Engineer: The binder covers an exposed strand, its flanking loops and a nearby helical patch on a bacterial nucleotidyltransferase family protein.

The target is MPINKDFEELFHHLNTAGAEYIVVGAYAVIYHTEPRYTKDIDIWINPDPRNAVKVYEALKKFGAPLRDLTPQDLSNPKMVYQVGIEPNRIDILMGIGTLPFKEAWKKRCEDHYGSEKIFVLGLGETIRAKKEAGRPHDERDLEILEQAKKKQDKKSR

The starting binder is RMLRIAFLREYDEDGQVIKTTIFGEVNGEELYGEFETPAKSPADMFDLGKTAEDLEGLTPDEVVALFQ

Predicted complex (target, then binder):
Amino acid sequence: MPINKDFEELFHHLNTAGAEYIVVGAYAVIYHTEPRYTKDIDIWINPDPRNAVKVYEALKKFGAPLRDLTPQDLSNPKMVYQVGIEPNRIDILMGIGTLPFKEAWKKRCEDHYGSEKIFVLGLGETIRAKKEAGRPHDERDLEILEQAKKKQDKKSR
Amino acid sequence: RMLRIAFLREYDEDGQVIKTTIFGEVNGEELYGEFETPAKSPADMFDLGKTAEDLEGLTPDEVVALFQ
Repeated sequence: MPINKDFEELFHHLNTAGAEYIVVGAYAVIYHTEPRYTKDIDIWINPDPRNAVKVYEALKKFGAPLRDLTPQDLSNPKMVYQVGIEPNRIDILMGIGTLPFKEAWKKRCEDHYGSEKIFVLGLGETIRAKKEAGRPHDERDLEILEQAKKKQDKKSR
Repeated sequence: RMLRIAFLREYDEDGQVIKTTIFGEVNGEELYGEFETPAKSPADMFDLGKTAEDLEGLTPDEVVALFQ
């Protein structure tokens, strides 16, 4: 999959700020299954107020529009901040269903996006998030993820 | 760059969008809008299928209108 330089740049600023975040959504599905193209990056941040400030500063250095965004918004699980429009769209999420960020953080996977280390939602947590969302179009993804989970469980035995 | 437009969405306890704020700039001109719309499908506000190419040549007001 080709590297989007805008996404790589945002990851750089998040990493430099020491922010805690987990890449979720289509990227996480692709990470655990088969490569396919995605135009979107979904980033779940730790909504802790100290981390929210780090993410806010990273967005500022990235050059994202910040007019009505506050650090407090980045701690509010009922808010979603989207920057850009396809093909350069980035979603910042402060909550994912009932998943606790700290527990997902302990089980995070590591990957690279260009030159940047990134963190990806674990396989079990990706499955749980898809099930909790309950969207009909996710049924195919769930089937593939469940098969990947069976393979992972066999290897760990 | 088209990363100069952002949306801030607030959801209620039932997962419905109750406020959307659009802000940023297009062609060096500031844009801003707020929509306090009664509850509808989130797709009505969020998933309109607009791309960066659809915004070429539009004024800030025309861009805001596309997402209302």

Analyst: The binder's first strand pairs with that target strand, backbone to backbone. All structures and outcomes here are computed predictions, untested by experiment.

Engineer: The first trial changes E to N at position 13 and F to E at position 46. Binder E13 forms a salt bridge with target K78, and F46 rests on target Q82. Does the variant hold on more tightly?

Analyst: Seemingly not; its predicted grip stays similar. N13 hydrogen-bonds to target K78, while E46 grazes target R89. Neither old contact appears essential here. Only improvements carry forward, so the starting design remains the parent.

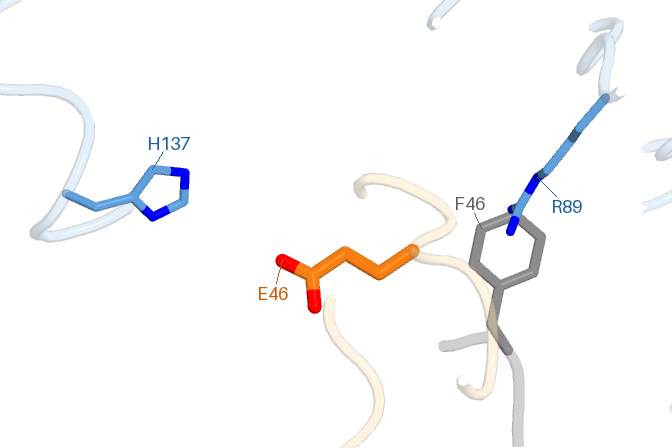
F to E at position 46 near target R89 and H137, with the old binder overlaid on the new pose, the old side chain gray, the new orange and target residues blue. Dashes in these pictures mark polar contacts in a single prediction; some don't hold up in repeat predictions, and the text doesn't count them.

Engineer: Consider L to P at position 3, whose leucine lies against target D6, F62, V83 and N88. Does it raise, lower or preserve binding?

Analyst: It preserves predicted binding. Proline only brushes target G84, I85 and N88, but binder M2 moves onto target F62 and V83, probably compensating.

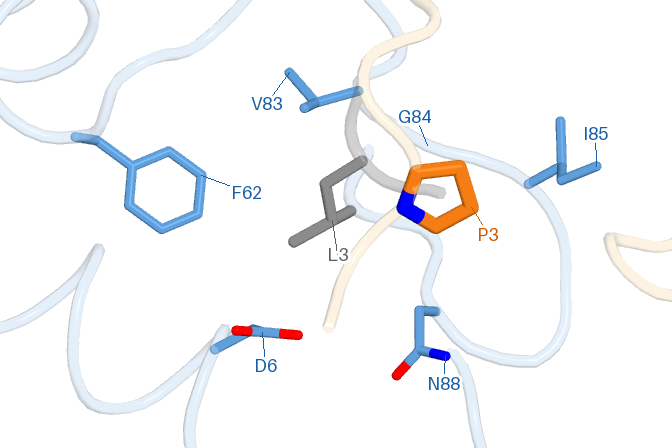
L to P at position 3, with target D6, F62, V83 and N88.

Engineer: Take L to K at that position, with R to N at position 4, which grazes target P65. Does the complex tighten or loosen?

Analyst: Neither; modelled binding is about the same. N4 still grazes P65, and K3 contacts target F62 and forms a salt bridge with target E9. Binder M2 again seems to cover for the leucine, reaching target V83 and I90.

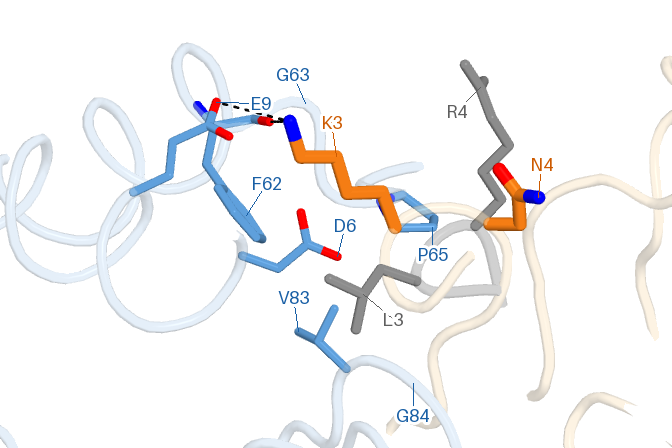
L to K at position 3 and R to N at position 4, with target E9, F62 and P65.

Engineer: Next come A to Q at position 6 and F to Y at position 7. A6 touches target P65 and Y81, and F7 touches target Q82 and I85. Is the hold tighter?

Analyst: Seemingly not; the predicted grip loosens greatly. Q6 adds hydrogen bonds to target Y81 and the P65 backbone, while Y7 loses target I85. Crowding around the former alanine is plausible, but either substitution could be responsible.

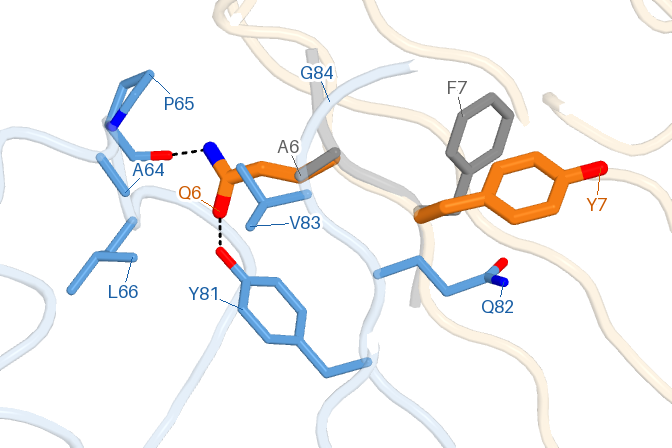
A to Q at position 6 and F to Y at position 7, with target P65, Y81 and Q82.

Engineer: Consider Y to E at position 11 and K to I at position 50. Y11 pairs backbones with target K78 and leans on target V80, while K50 skims target I85. What happens to binding?

Analyst: It is predicted to hold steady. E11 keeps the backbone bond but loses V80, and I50 remains peripheral. The ring at position 11 looks dispensable.

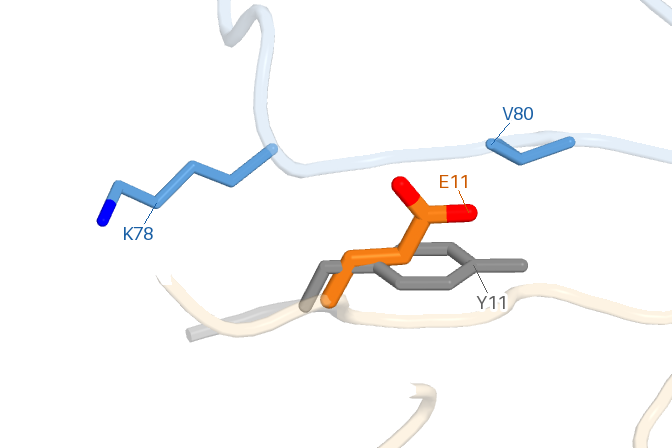
Y to E at position 11, with target K78 and V80.

Engineer: Does F to Y at position 7, with Y to F at position 11, tighten or loosen the complex? The old rings meet target Q82 and I85, and target V80, respectively.

Analyst: It loosens the modelled complex. F11 keeps the tyrosine's contacts, but Y7 again loses target I85, as does binder F67. The added hydroxyl may sit poorly beside that nonpolar side chain.

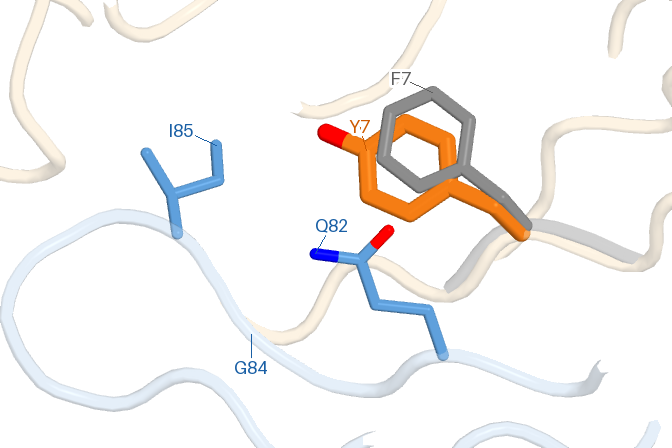
F to Y at position 7, with target Q82, G84 and I85.

Engineer: In the binder's second strand, F23 spans target P65 through D68 and Y81. Does F to M at position 23 hold on more tightly?

Analyst: Seemingly yes; predicted binding improves, and this becomes the parent. M23 keeps target P65, L66 and Y81, where a flexible nonpolar chain may fit better than a rigid ring. Binder M2 also replaces L3 on target F62 and V83.

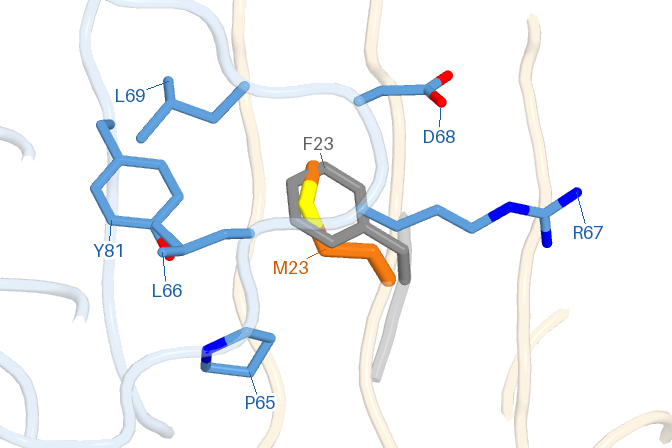
F to M at position 23, with target P65 through L69 and Y81.

Engineer: Consider A to S at position 52, a loop residue whose backbone bonds to that of target E86. Does binding rise, fall or hold?

Analyst: It falls in the prediction. Serine keeps the bond, so local contacts don't explain the loss. Elsewhere, binder M2 leaves target F62 and V83.

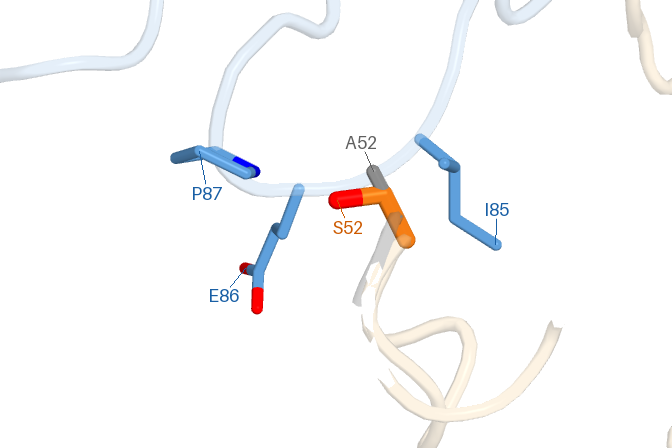
A to S at position 52, with target I85, E86 and P87.

Engineer: What about R to Y at position 4 with Y to E at position 32? In this parent, R4 bonds to the backbone of target G63, and Y32 lies against target R67. Tighter or looser?

Analyst: Looser, in the model. Y4 covers target G63, P65, V83 and I85, and E32 gains a salt bridge to R67. However, the binder shifts and its M2 loses contacts, which may outweigh those gains.

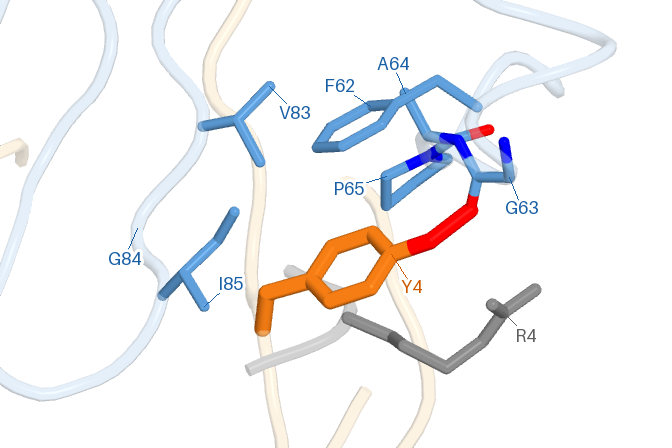
R to Y at position 4, with target G63, P65, V83 and I85.

Engineer: Take Y to N at position 32, beside target R67, and F to D at position 46. F46 now touches target V80 and L93, and its backbone bonds to target Q82. Is the grip firmer?

Analyst: Seemingly not; it is predicted to loosen. N32 hydrogen-bonds to R67, but D46 has no lasting contact. Losing aromatic packing at either position could explain it.

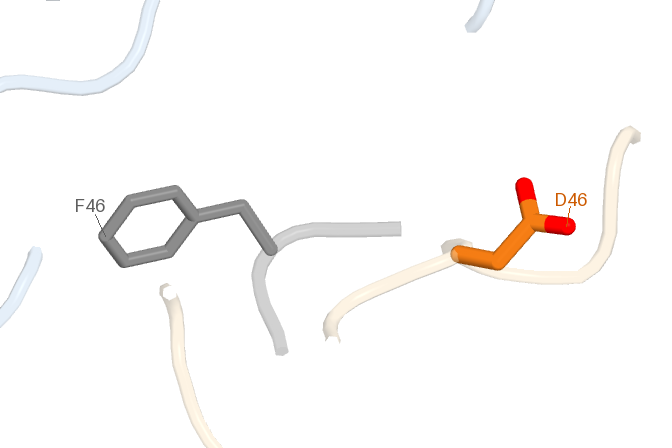
F to D at position 46, with the old binder overlaid on the new pose and no target residue close enough to draw.

Engineer: Consider R to K at position 1 and I to M at position 5. R1 forms salt bridges with target D6 and E9, and I5 pairs backbones with target G84. How does binding respond?

Analyst: Predicted binding drops. M5 keeps the pairing and reaches target I85, but K1 retains only E9. Arginine's broader charged group may serve both acids better, though the substitutions aren't separated.

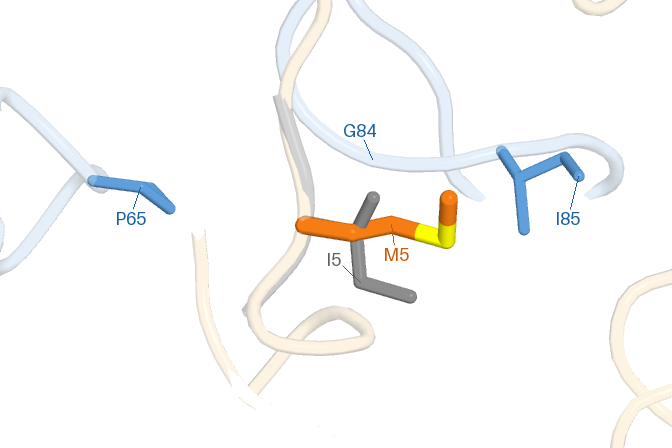
I to M at position 5, with target P65, G84 and I85.

Engineer: Binder L8 nestles among target L69, D73, M79 and Y81. Does L to Y at position 8 tighten or loosen the complex?

Analyst: It loosens the modelled complex. Tyrosine keeps those neighbours and bonds to the D73 backbone, yet binder F46 loses target Q82 and L93. The larger ring may disturb how the binder seats.

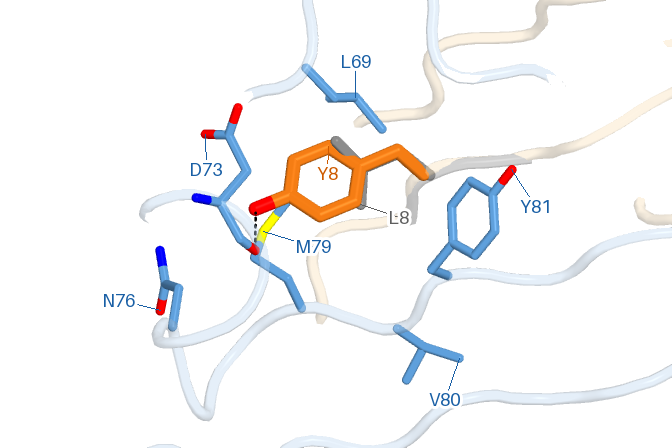
L to Y at position 8, with target L69, D73, M79 and Y81.

Engineer: This trial pairs G to M at position 24, which skims target P65, with Y to Q at position 32, against target R67. Does it hold more tightly?

Analyst: Seemingly not; the predicted grip is far looser. M24 still only skims P65, and Q32 trades R67 for target D68. Replacing glycine may strain the binder's loop, although losing the tyrosine could also matter.

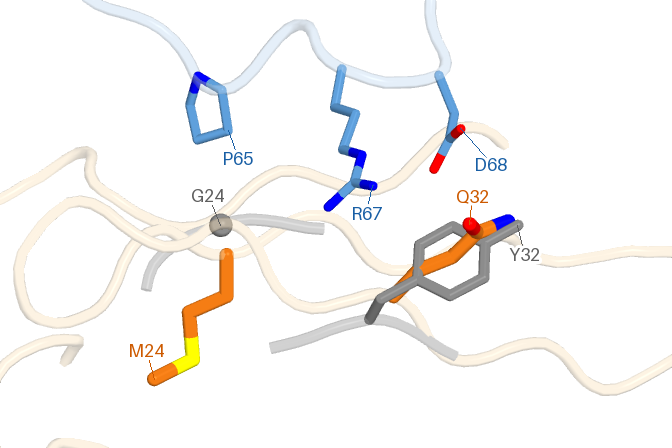
G to M at position 24 and Y to Q at position 32, with target P65, R67 and D68.

Engineer: Consider F to I at position 46 alone, replacing the helix's ring on target V80 and L93. Does it raise, lower or preserve binding?

Analyst: It lowers predicted binding. I46 touches target E86 instead. The ring seems useful once seated on V80 and L93, contacts it lacks in the starting design, where glutamate is tolerated.

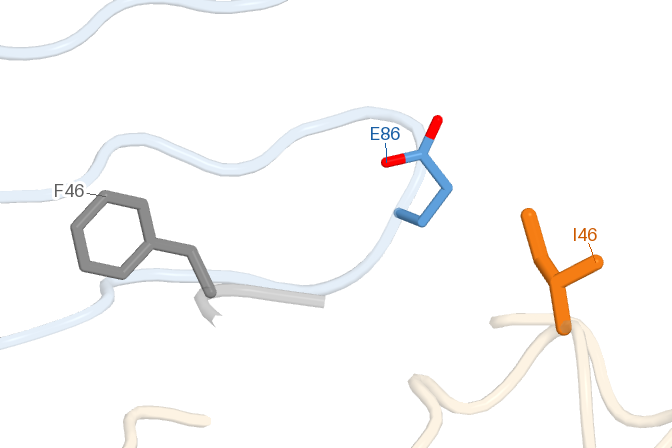
F to I at position 46 near target E86, with the old binder overlaid on the new pose.

Engineer: Take E to Q at position 10, against target M79, and Y to F at position 11, against target K78 and V80. Does the complex tighten or loosen?

Analyst: It tightens in the model, and both substitutions join the parent. The contacts are unchanged and offer no explanation; shedding a charge and a hydroxyl may ease burial. This also points to Y7 as the liability in the earlier pairing with F11.

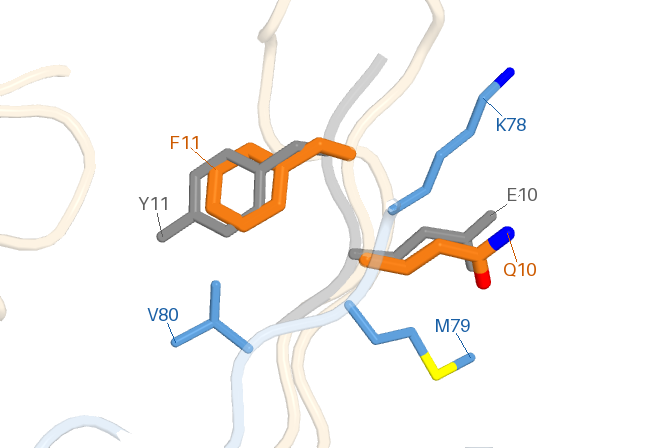
E to Q at position 10 and Y to F at position 11, with target K78, M79 and V80.

Engineer: Binder L48, in a loop, lightly brushes target Q82, G84, I85 and R89. Does L to S at position 48 strengthen the hold?

Analyst: Seemingly not; the computed grip loosens. Serine makes no persistent contact, binder F46 loses target Q82 and L93, and binder L55 loses target I85. The leucine probably braces its neighbours.

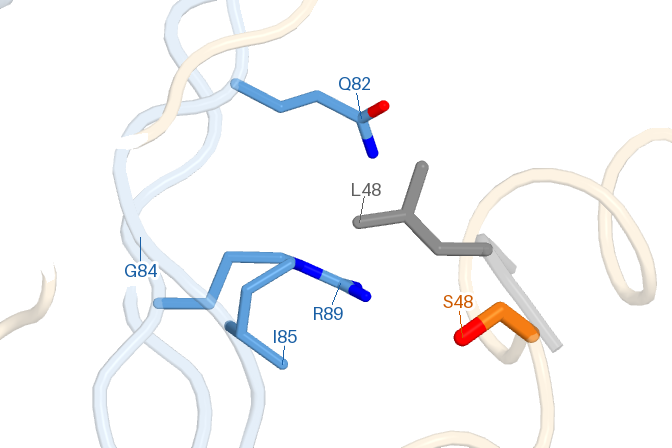
L to S at position 48, with target Q82, G84, I85 and R89.

Engineer: Consider E to P at position 30, a loop residue salt-bridged to target R67. Does binding rise, fall or hold?

Analyst: It is expected to fall. Proline loses the bridge, and binder M2 loses target D6 and F7. The missing charge or a stiffer loop could be the cause.

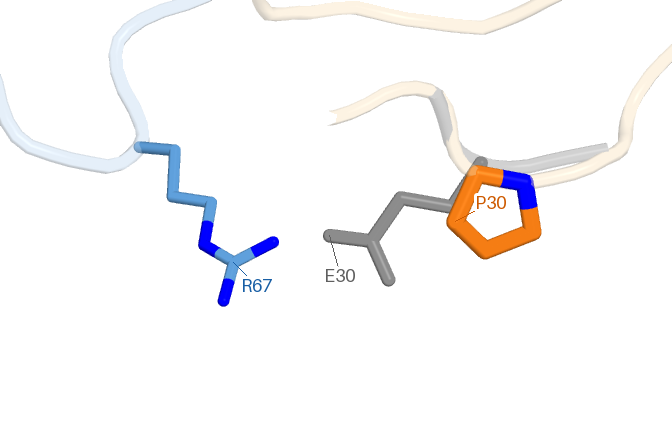
E to P at position 30, with target R67.

Engineer: Now take I to V at position 5, backbone-paired with target G84, and G to K at position 15, a loop residue without lasting target contact. Tighter or looser?

Analyst: The modelled complex tightens, and both carry forward. V5 keeps the pairing, and K15 stays off the target. Binder Q10 gains target K78 and binder M45 gains target V80, while F11 lets go of both. A subtle reseating may help, but neither substitution can be credited alone.

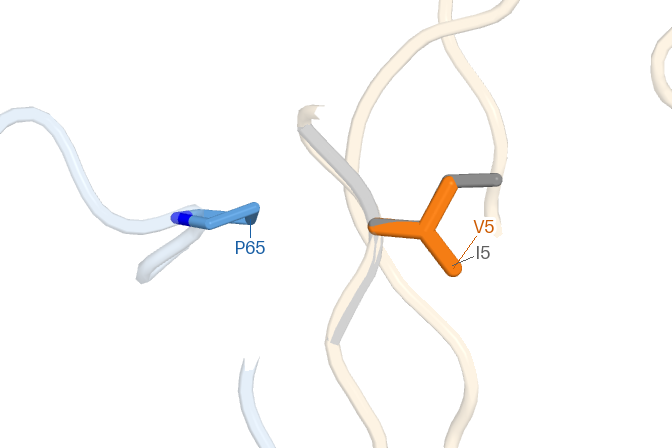
I to V at position 5, with target P65.

Engineer: Which design comes out best overall?

Analyst: That one, predicted to bind far better than the start, with a confidently modelled interface. It carries V5, Q10, F11, K15 and M23.

Its sequence is RMLRVAFLRQFDEDKQVIKTTIMGEVNGEELYGEFETPAKSPADMFDLGKTAEDLEGLTPDEVVALFQ

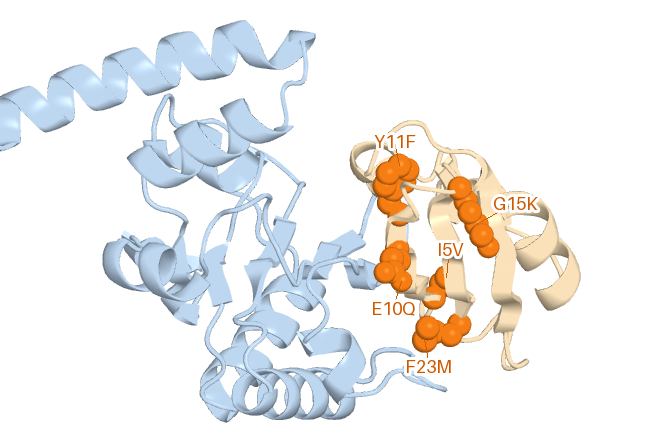
The final complex, with the target pale blue, the binder pale orange and side chains that differ from the start as orange spheres.

Engineer: What does this target want from a binder?

Analyst: The predictions favor a strand whose positions 5, 7 and 9 pair backbones with target G84, Q82 and V80. Along it, they favor small A6, phenylalanine at 7, and leucine at 8 against target L69, M79 and Y81. Flexible M23 suits target P65 and L66, while acidic E30 and aromatic Y32 hold target R67. Nonpolar M2 covers target F62 and V83, and F46, apparently braced by L48, covers target V80 and L93. Q10 with F11, and V5 with K15, are favored as pairs.

The predictions disfavor tyrosine at binder position 8, proline at 30, isoleucine at 46 and serine at 48 or 52. Paired trials also caution against tyrosine at 7, bulk at 6 or 24, and replacing Y32. An extra hydrogen bond or salt bridge is not enough to improve predicted binding when the surrounding packing suffers.